# A nanobody at the surface of SecB

The target, preprotein translocase subunit SecB: MKIQLKGWRVKDLVLTSKQENSFSESNDNKFQLSFGHALDPDNPQEFIIGFKIELNEAMFSIALEMAFVFETDSKIDENFKDSSFLKINAPAIAFPYIRAYISNLTLQSGYDSIILPSINFVSLNEKNK

The starting nanobody: EVQLVESGGGLVQPGGSLRLSCAASGVTSNPYIRGWFRQAPGKGREFVATHFSNPFSSRTNYADSVKGRFTISRDNAGNSVYLQMNSLRAEDTAVYYCLFEGLSYFSGGDEYDYWGQGTQVTVSS

Backbone model:
């Protein structure tokens, strides 16, 4: 089975500046990531990978939701729902687009450019099993 | 916590119309699926209609028994879903439930599949 990124969009974005650092004392929870999938039961060759990102820096915060639409070359079945294509490969294809988006957004907003860390989706899925 | 509240049910004569509403509160992300299911007395819950949306398009799907008579819609904000029911029949008598489905999370979130409390629709002469 082959998967191909069809496209993506920002579903929601909030960028808030901070006047004084109200959260400068700790590095805890500066970056939070949630991700998962959605399936269209009427189109069994398409699936969505969604990401919710919270970034909390000294001078600003970002809440971002992005959705990535993928196509498959064969019908999605019950085996696909547990597959590495859905849980690992598709998220790994999508995440660099988010990293680039955040880097450009922060730089163009007048802040130091933030580069999100590398994500090991194999490890994330092993922890959840 | 996401909560779904249905309204608009009631007693109606055959051939009549009703419009059901479902208002969501506590939603942190727009769901990808909004839907309506119904349960007649002594029967299991059955599919009525869904609205699926991805970032580029949306699709509606209907049970064969309601096609052409029922229309699902939503507001622009996505916090409400509606079911316009026309040409009602006695067999449409049921409790109608709304459903919101978000992402099935792999990491960082909770599974998201919420049901409303139901609203009674009775079609009787």
């Amino acid at each position: 089975m082959k998967i191909q990124l069809k496209g993506w969009r920002v579903k929601d974005l909030v960028l808030t500046s901070k006047q004084e650092n109200s959260f400068s004392e700790s590095n805890d929870n500066k970056f939070q990531l949630s991700f998962g999938h959605a399936l269209d039961p009427d189109n069994p060759q398409e699936f969505i990978i969604g990401f919710k990102i919270e970034l909390n820096e000294a001078m600003f915060s970002i809440a971002l939701e992005m959705a990535f639409v993928f196509e498959t070359d064969s019908k999605i079945d019950e085996n696909f729902k547990d597959s590495s294509f859905l849980k690992i490969n598709a998220p790994a294809i999508a995440f660099p687009y988010i990293r680039a988006y955040i880097s450009n957004l922060t730089l163009q907003s007048g802040y130091d450019s933030i580069i999100l860390p590398s994500i090991n989706f194999v490890s994330l899925n092993e922890k959840n099993k | 916590e996401v909560q779904l509240v249905e309204s608009g049910g009631g007693l109606v004569q055959p051939g009549g119309s009703l419009r059901l509403s479902c208002a969501a509160s506590g939603v942190t992300s727009n769901p990808y699926i909004r839907g309506w299911f119904r349960q007649a007395p002594g029967k299991g819950r059955e599919f009525v209609a869904t609205h699926f949306s991805n970032p580029f398009s949306s699709r509606t799907n209907y049970a064969d028994s309601v096609k052409g008579r029922f229309t699902i819609s939503r507001d622009n904000a996505g916090n409400s879903v509606y079911l316009q029911m026309n040409s009602l029949r006695a067999e449409d008598t049921a409790v109608y439930y709304c459903l919101f489905e978000g992402l099935s999370y792999f990491s960082g979130g909770d599974e998201y599949d919420y049901w409303g409390q139901g609203t009674q629709v009775t079609v009787s002469s």

The site is mostly β-sheet. The binder's CDR1 sits by SecB's K11, CDR2 reaches from R9 to the loop around D40, and CDR3 pairs with the strand carrying F35 and H37. Numbering is sequential along each chain, not by an antibody scheme.

All structures and binding changes here come from computer prediction, with none measured in the lab. Each trial mutates the baseline, the best design so far.

## CDR3 and the loop around SecB's D40

Does predicted binding go up, go down or stay flat after G109Y?

It goes down. This CDR3 glycine only grazes SecB's S34, and the tyrosine variant cannot be placed reliably. The loop may need glycine's small size or flexibility.

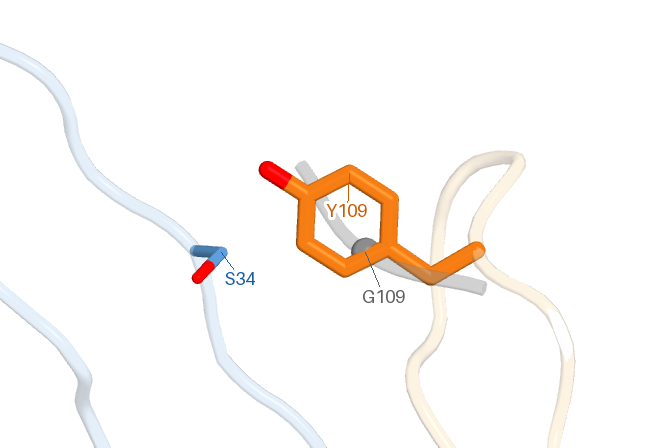
G109Y beside SecB's S34, with the old side chain gray, the new one orange and the target blue. Dashes in these pictures mark polar contacts in a single prediction; only those that persist from model to model count as bonds in the text.

Does F52W weaken the predicted interaction?

No, the modelled interaction tightens. In CDR2, phenylalanine rests against SecB's L39 and D40. The larger tryptophan also reaches A38, P41 and I48 and hydrogen-bonds to D40, suggesting that it fills this corner better. F52W joins the baseline.

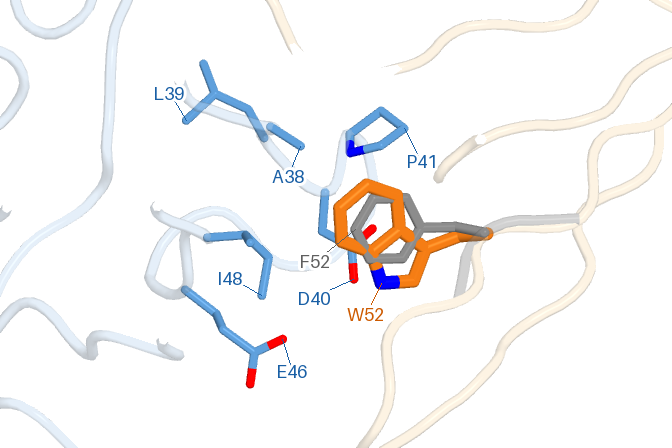
F52W among SecB's A38, L39, D40, P41 and I48.

Does binding rise after N54E, R59Y, Y105R and F106L?

No, it is predicted to fall steeply. The mutations remove the binder's salt bridge to SecB's D40 and the CDR3 rings lying on the target's F35 strand. No dependable bound structure emerges, so the main cause is unclear.

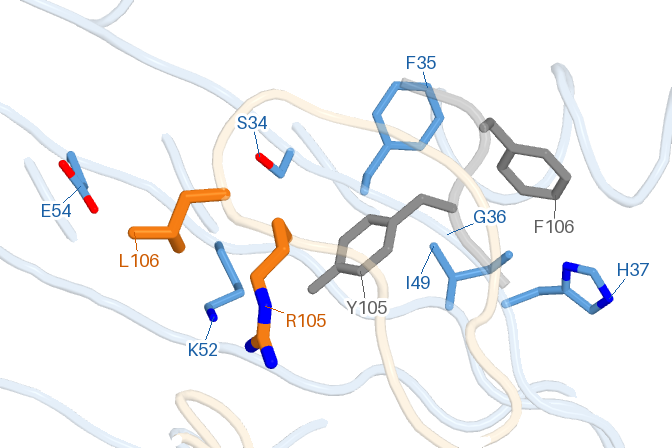
F106L and Y105R, laid onto the baseline's pose, near SecB's S34, F35, H37 and K52.

Is binding up, down or flat after N30W, R59L and Y105E?

It is far down in the prediction, and the binder's placement is uncertain. Leucine cannot replace arginine's salt bridge to SecB's D40, and glutamate lacks the ring that covers S34 and F35. Either could matter, as could the added bulk in CDR1.

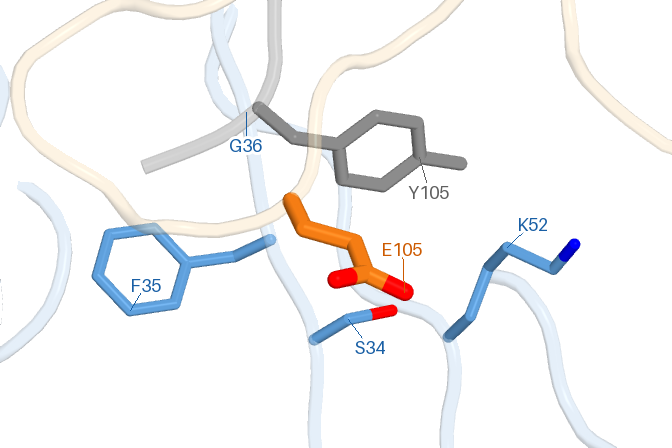
Y105E near SecB's S34, F35, G36 and K52.

## The face of the sheet

Does L103M weaken the interaction?

Yes, it weakens the computed interaction. Methionine keeps this CDR3 leucine's contacts with SecB's H37 and G50 and adds G36. Elsewhere, the binder's W52 and N61 stop packing against the target's I48 and D42, respectively, which may outweigh the local gain.

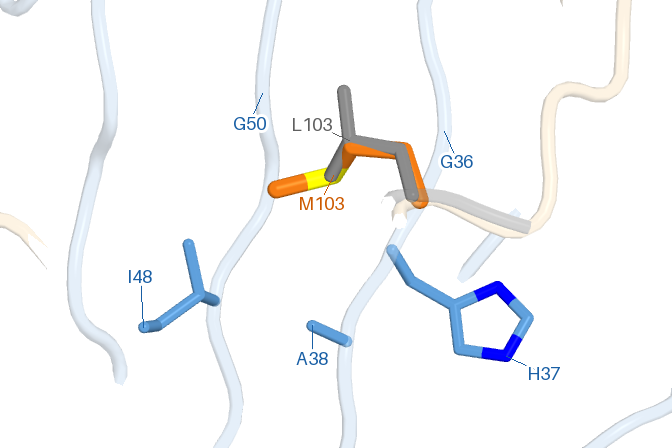
L103M by SecB's G36, H37, A38 and G50.

Does predicted binding rise with Y32Q?

No, it falls sharply. The CDR1 tyrosine hydrogen-bonds to SecB's K11 and lies against K11, A38 and I48. With glutamine, the model finds no convincing arrangement. Glutamine can still form hydrogen bonds, so the ring's broad surface is probably the greater loss.

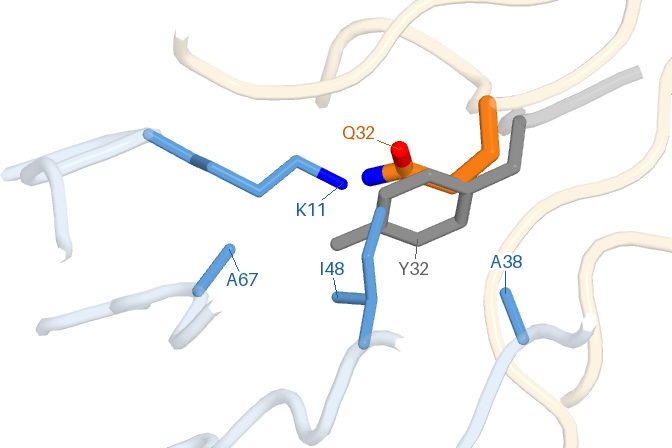
Y32Q among SecB's K11, A38, I48 and A67.

## The strand paired with CDR3

Which way does binding move after W52F, F106Y and S107G?

Predicted binding moves down. The binder's Y106 gains a hydrogen bond to SecB's H37, but G107 loses the backbone pairing with the target's F35. Restoring phenylalanine in CDR2 also gives up SecB's A38 and P41. That reverses an earlier gain and plausibly explains part of the decline.

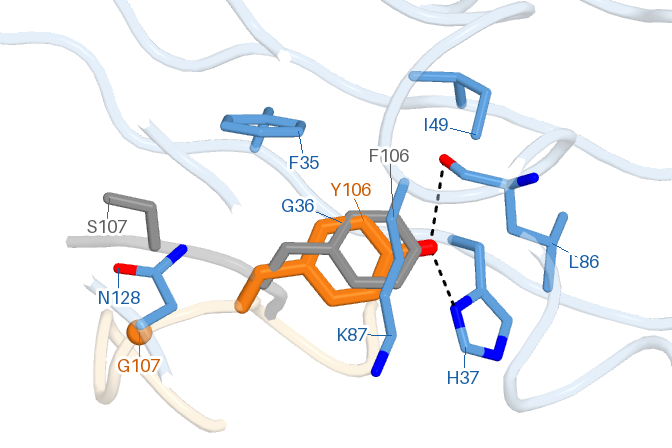
F106Y and S107G near SecB's F35, H37, K87 and N128.

Do N54S, S104Y and Y105W weaken the interaction?

No, it is predicted to tighten. The binder's Y104 keeps its backbone bond to SecB's H37 and now packs against it too, while W105 extends to the target's K52. In CDR2, the smaller S54 nearly lets go of SecB's I48 as neighbouring F56 spreads onto the target's I48, A67 and F68. Either loop could be responsible, and all three mutations carry forward.

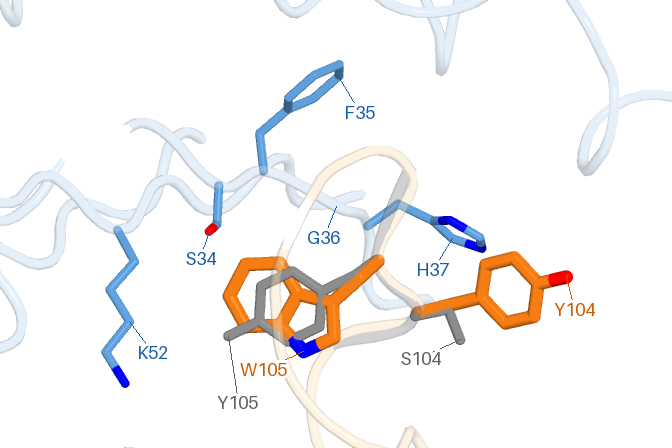
Y105W and S104Y along SecB's S34 to H37, with K52.

Does binding rise after I33L, S57Y and F106Y?

Yes, computed binding rises. In CDR2, Y57 hydrogen-bonds to SecB's D40 and N43, where serine only brushes D40. The binder's Y106 retains phenylalanine's packing and adds a hydrogen bond to the target's H37. Tyrosine's polar tip seems to suit both places, while binder position 33 has no consistent target contact before or after. The baseline takes all three.

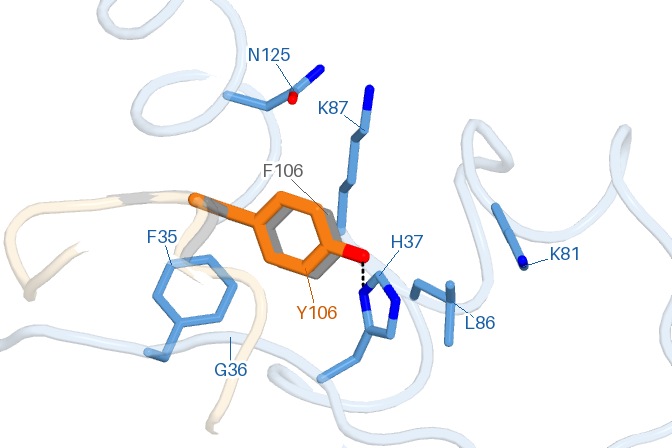
F106Y among SecB's F35, H37, L86 and K87.

Is binding up, down or flat after Y104G, G108S and G109F?

Predicted binding is down by a wide margin. The binder's G104 keeps the backbone bond to SecB's H37 but has no ring to lay against it. Its S108 and F109 find no lasting partners, and S107 comes away from the target's F35. Relocating the glycines may disturb the shape of CDR3.

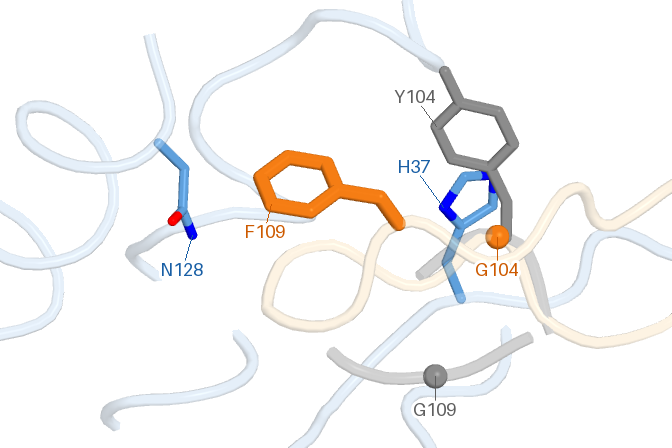
Y104G and G109F with SecB's H37 and N128.

## Around SecB's R9 and K11, and across to K87

Do Y32K, S54F, F56R and S107D weaken the interaction?

Yes, the modelled interaction is much weaker, and the binder shifts position. Its F56 covers a broad patch including SecB's G7 to R9 and A67 to V69, whereas arginine ends up beside the like-charged K6. The binder's K32 loses most of tyrosine's packing, and D107 gives up the pairing with SecB's F35. Lost aromatic coverage and charge repulsion are likely contributors.

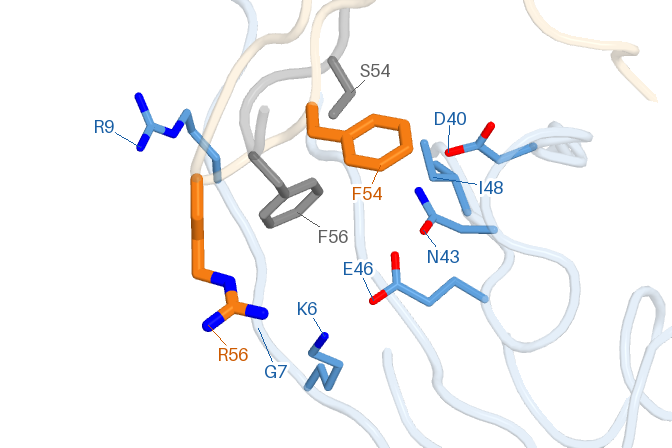
F56R and S54F near SecB's K6, R9, D40 and I48.

Does binding rise with W52Y, P55Y and Y106D?

No, it is expected to fall a long way. In CDR2, Y52 loses SecB's A38, and Y55 loses the target's R9 and A67. The binder's D106 preserves the hydrogen bonds at its position but no longer lies against SecB's G36, H37 or L86. Polar contacts alone seem unable to make up for the lost packing.

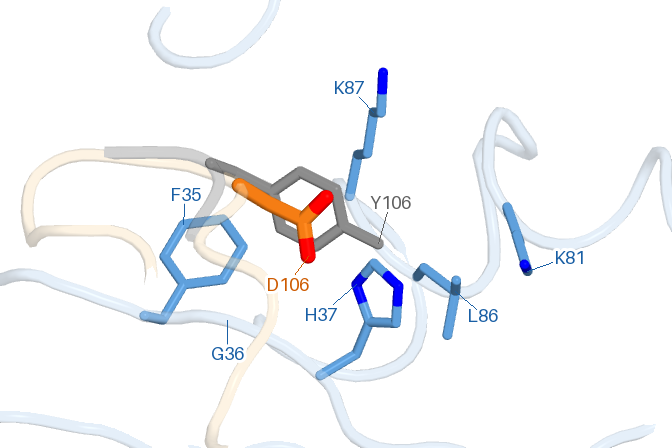
Y106D among SecB's F35, H37, L86 and K87.

Does binding go up, go down or hold after N30E, Y32K and F56M?

Computed binding goes sharply down. The binder's E30 gains a salt bridge to SecB's K11, but K32 sets a positive charge beside that same lysine. In CDR2, methionine retains only the target's G7 and V69 from phenylalanine's patch. The salt bridge apparently cannot cover these costs.

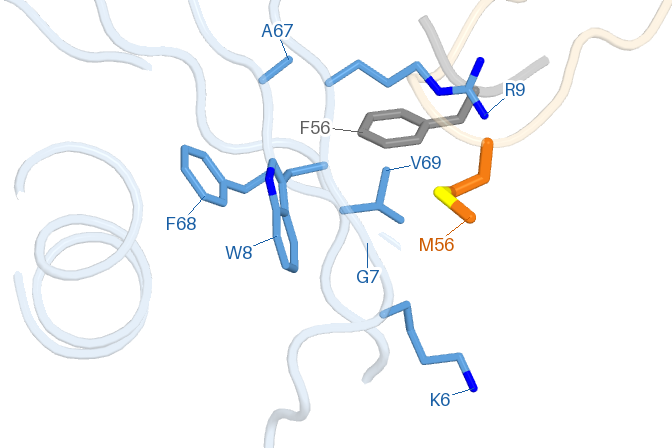
F56M near SecB's G7, R9, A67 and V69.

Do P55L, L103R and S107T weaken the interaction?

Yes, the prediction is far weaker. The binder's R103 forms a salt bridge with SecB's E65, but approaches the positive K11 and leaves G36 and G50. The binder's L55 loses the target's A67, while T107 trades strand pairing for other hydrogen bonds. A charge at position 103 may be a poor fit, though this trial does not isolate it.

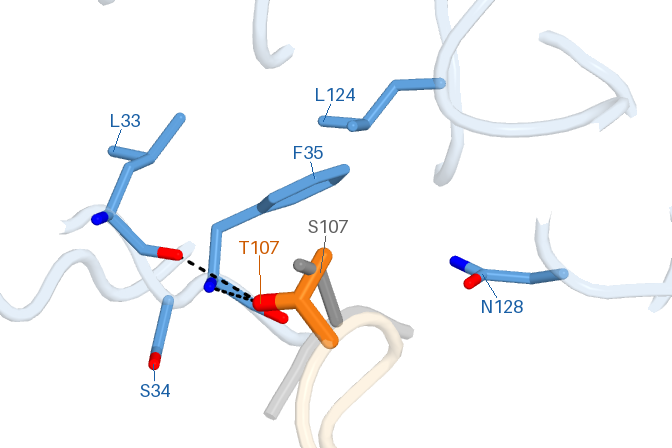
S107T beside SecB's L33, S34, F35 and L124.

Does binding rise after P55R, F56L and Y106R?

No, predicted binding drops heavily. In CDR2, R55 touches only SecB's R9, and L56 only the target's V69. The binder's R106 loses SecB's G36, H37 and L86 and sits close to K87. Reduced packing and added positive charge near basic residues probably both hurt.

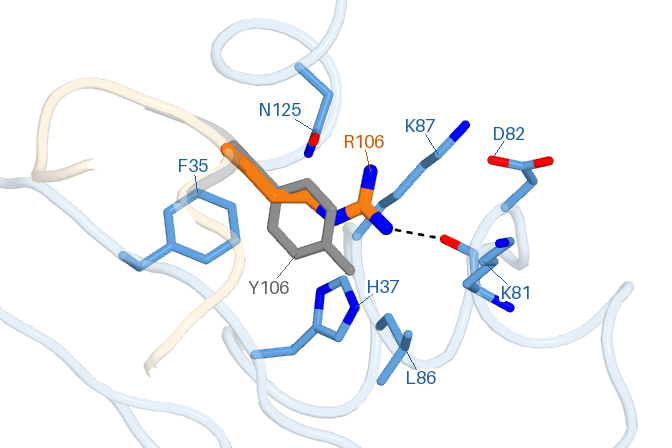
Y106R among SecB's F35, K81, L86 and K87.

## From SecB's G50 to the acidic loop

Is binding up, down or flat after L103M, S107G, D110E and D113E?

Predicted binding is up. The binder's M103 keeps leucine's partners, G107 releases SecB's F35, and W105 spreads onto the target's G50, F51 and E65. Of the new glutamates, E110 skims SecB's K52 and E113 has no stable contact. A more flexible CDR3 may let the tryptophan settle. L103M alone is unfavorable on an earlier baseline, so its effect may depend on context or be outweighed here. All four mutations are kept.

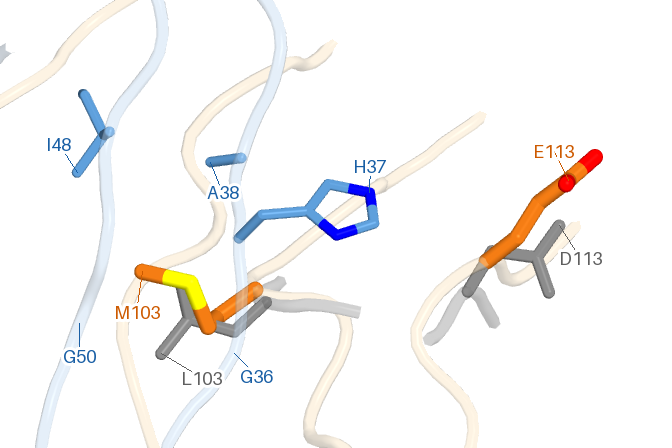
L103M and D113E with SecB's G36, H37, A38 and G50.

Do N30Y, S54K and Y57K weaken the interaction?

Yes, they greatly weaken the predicted interaction. The binder's Y30 leans on SecB's K11, and K54 forms a salt bridge with the target's E46. However, K57 loses tyrosine's hydrogen bonds to SecB's D40 and N43, and the binder's F56 withdraws from the target's I48, A67 and F68. Complementary charge seems not to repay the disturbed CDR2 fit.

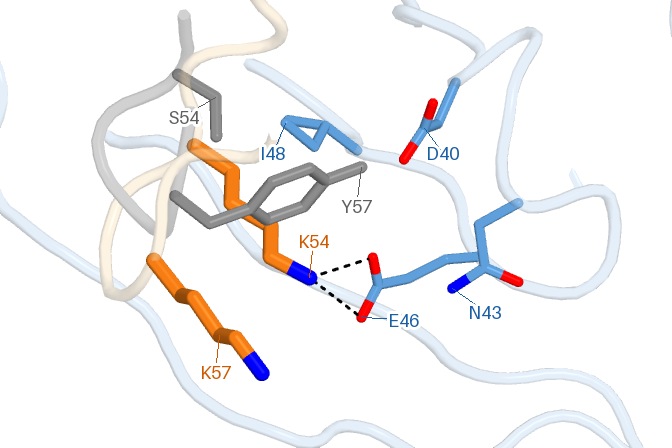
S54K and Y57K near SecB's D40, N43, E46 and I48.

## What SecB wants from a binder

The best design overall: EVQLVESGGGLVQPGGSLRLSCAASGVTSNPYLRGWFRQAPGKGREFVATHWSSPFYSRTNYADSVKGRFTISRDNAGNSVYLQMNSLRAEDTAVYYCLFEGMYWYGGGEEYEYWGQGTQVTVSS

It carries I33L, F52W, N54S, S57Y, L103M, S104Y, Y105W, F106Y, S107G, D110E and D113E. Its interface is modelled with confidence, and it is predicted to bind far better than the starting nanobody.

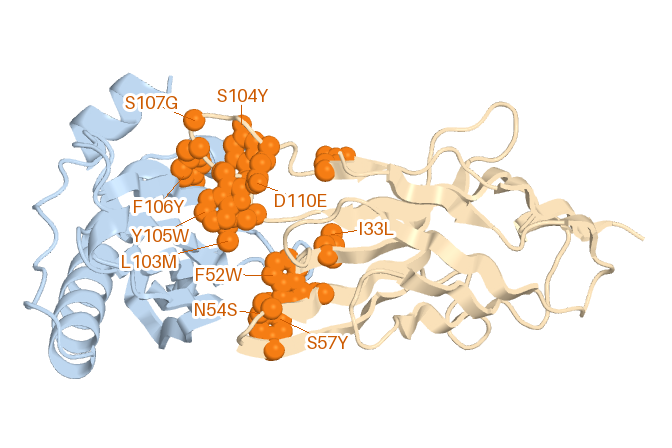
The final complex, with SecB pale blue, the binder pale orange and side chains that differ from the start as orange spheres.

The predictions favor aromatic side chains spread over SecB's sheet. Single mutations give the clearest support for the binder's Y32, against the target's K11, A38 and I48, and for W52, against SecB's A38 to D40. Combined mutations point to phenylalanine at binder position 56, with proline at 55 and a small residue at 54.

In CDR3, they favor tyrosines at 104 and 106, whose backbones pair with SecB's H37 and F35, with tryptophan between them and an uncharged, hydrophobic residue at 103. The target's loop at D40, D42 and N43 takes polar partners, supplied by the binder's T50, Y57, R59 and N61.

The predictions disfavor bulky rings at binder position 109, positive charges beside SecB's K6, K11 or K87, and salt bridges gained at the expense of packing. Most of these features appear alongside other mutations, so their separate costs remain uncertain.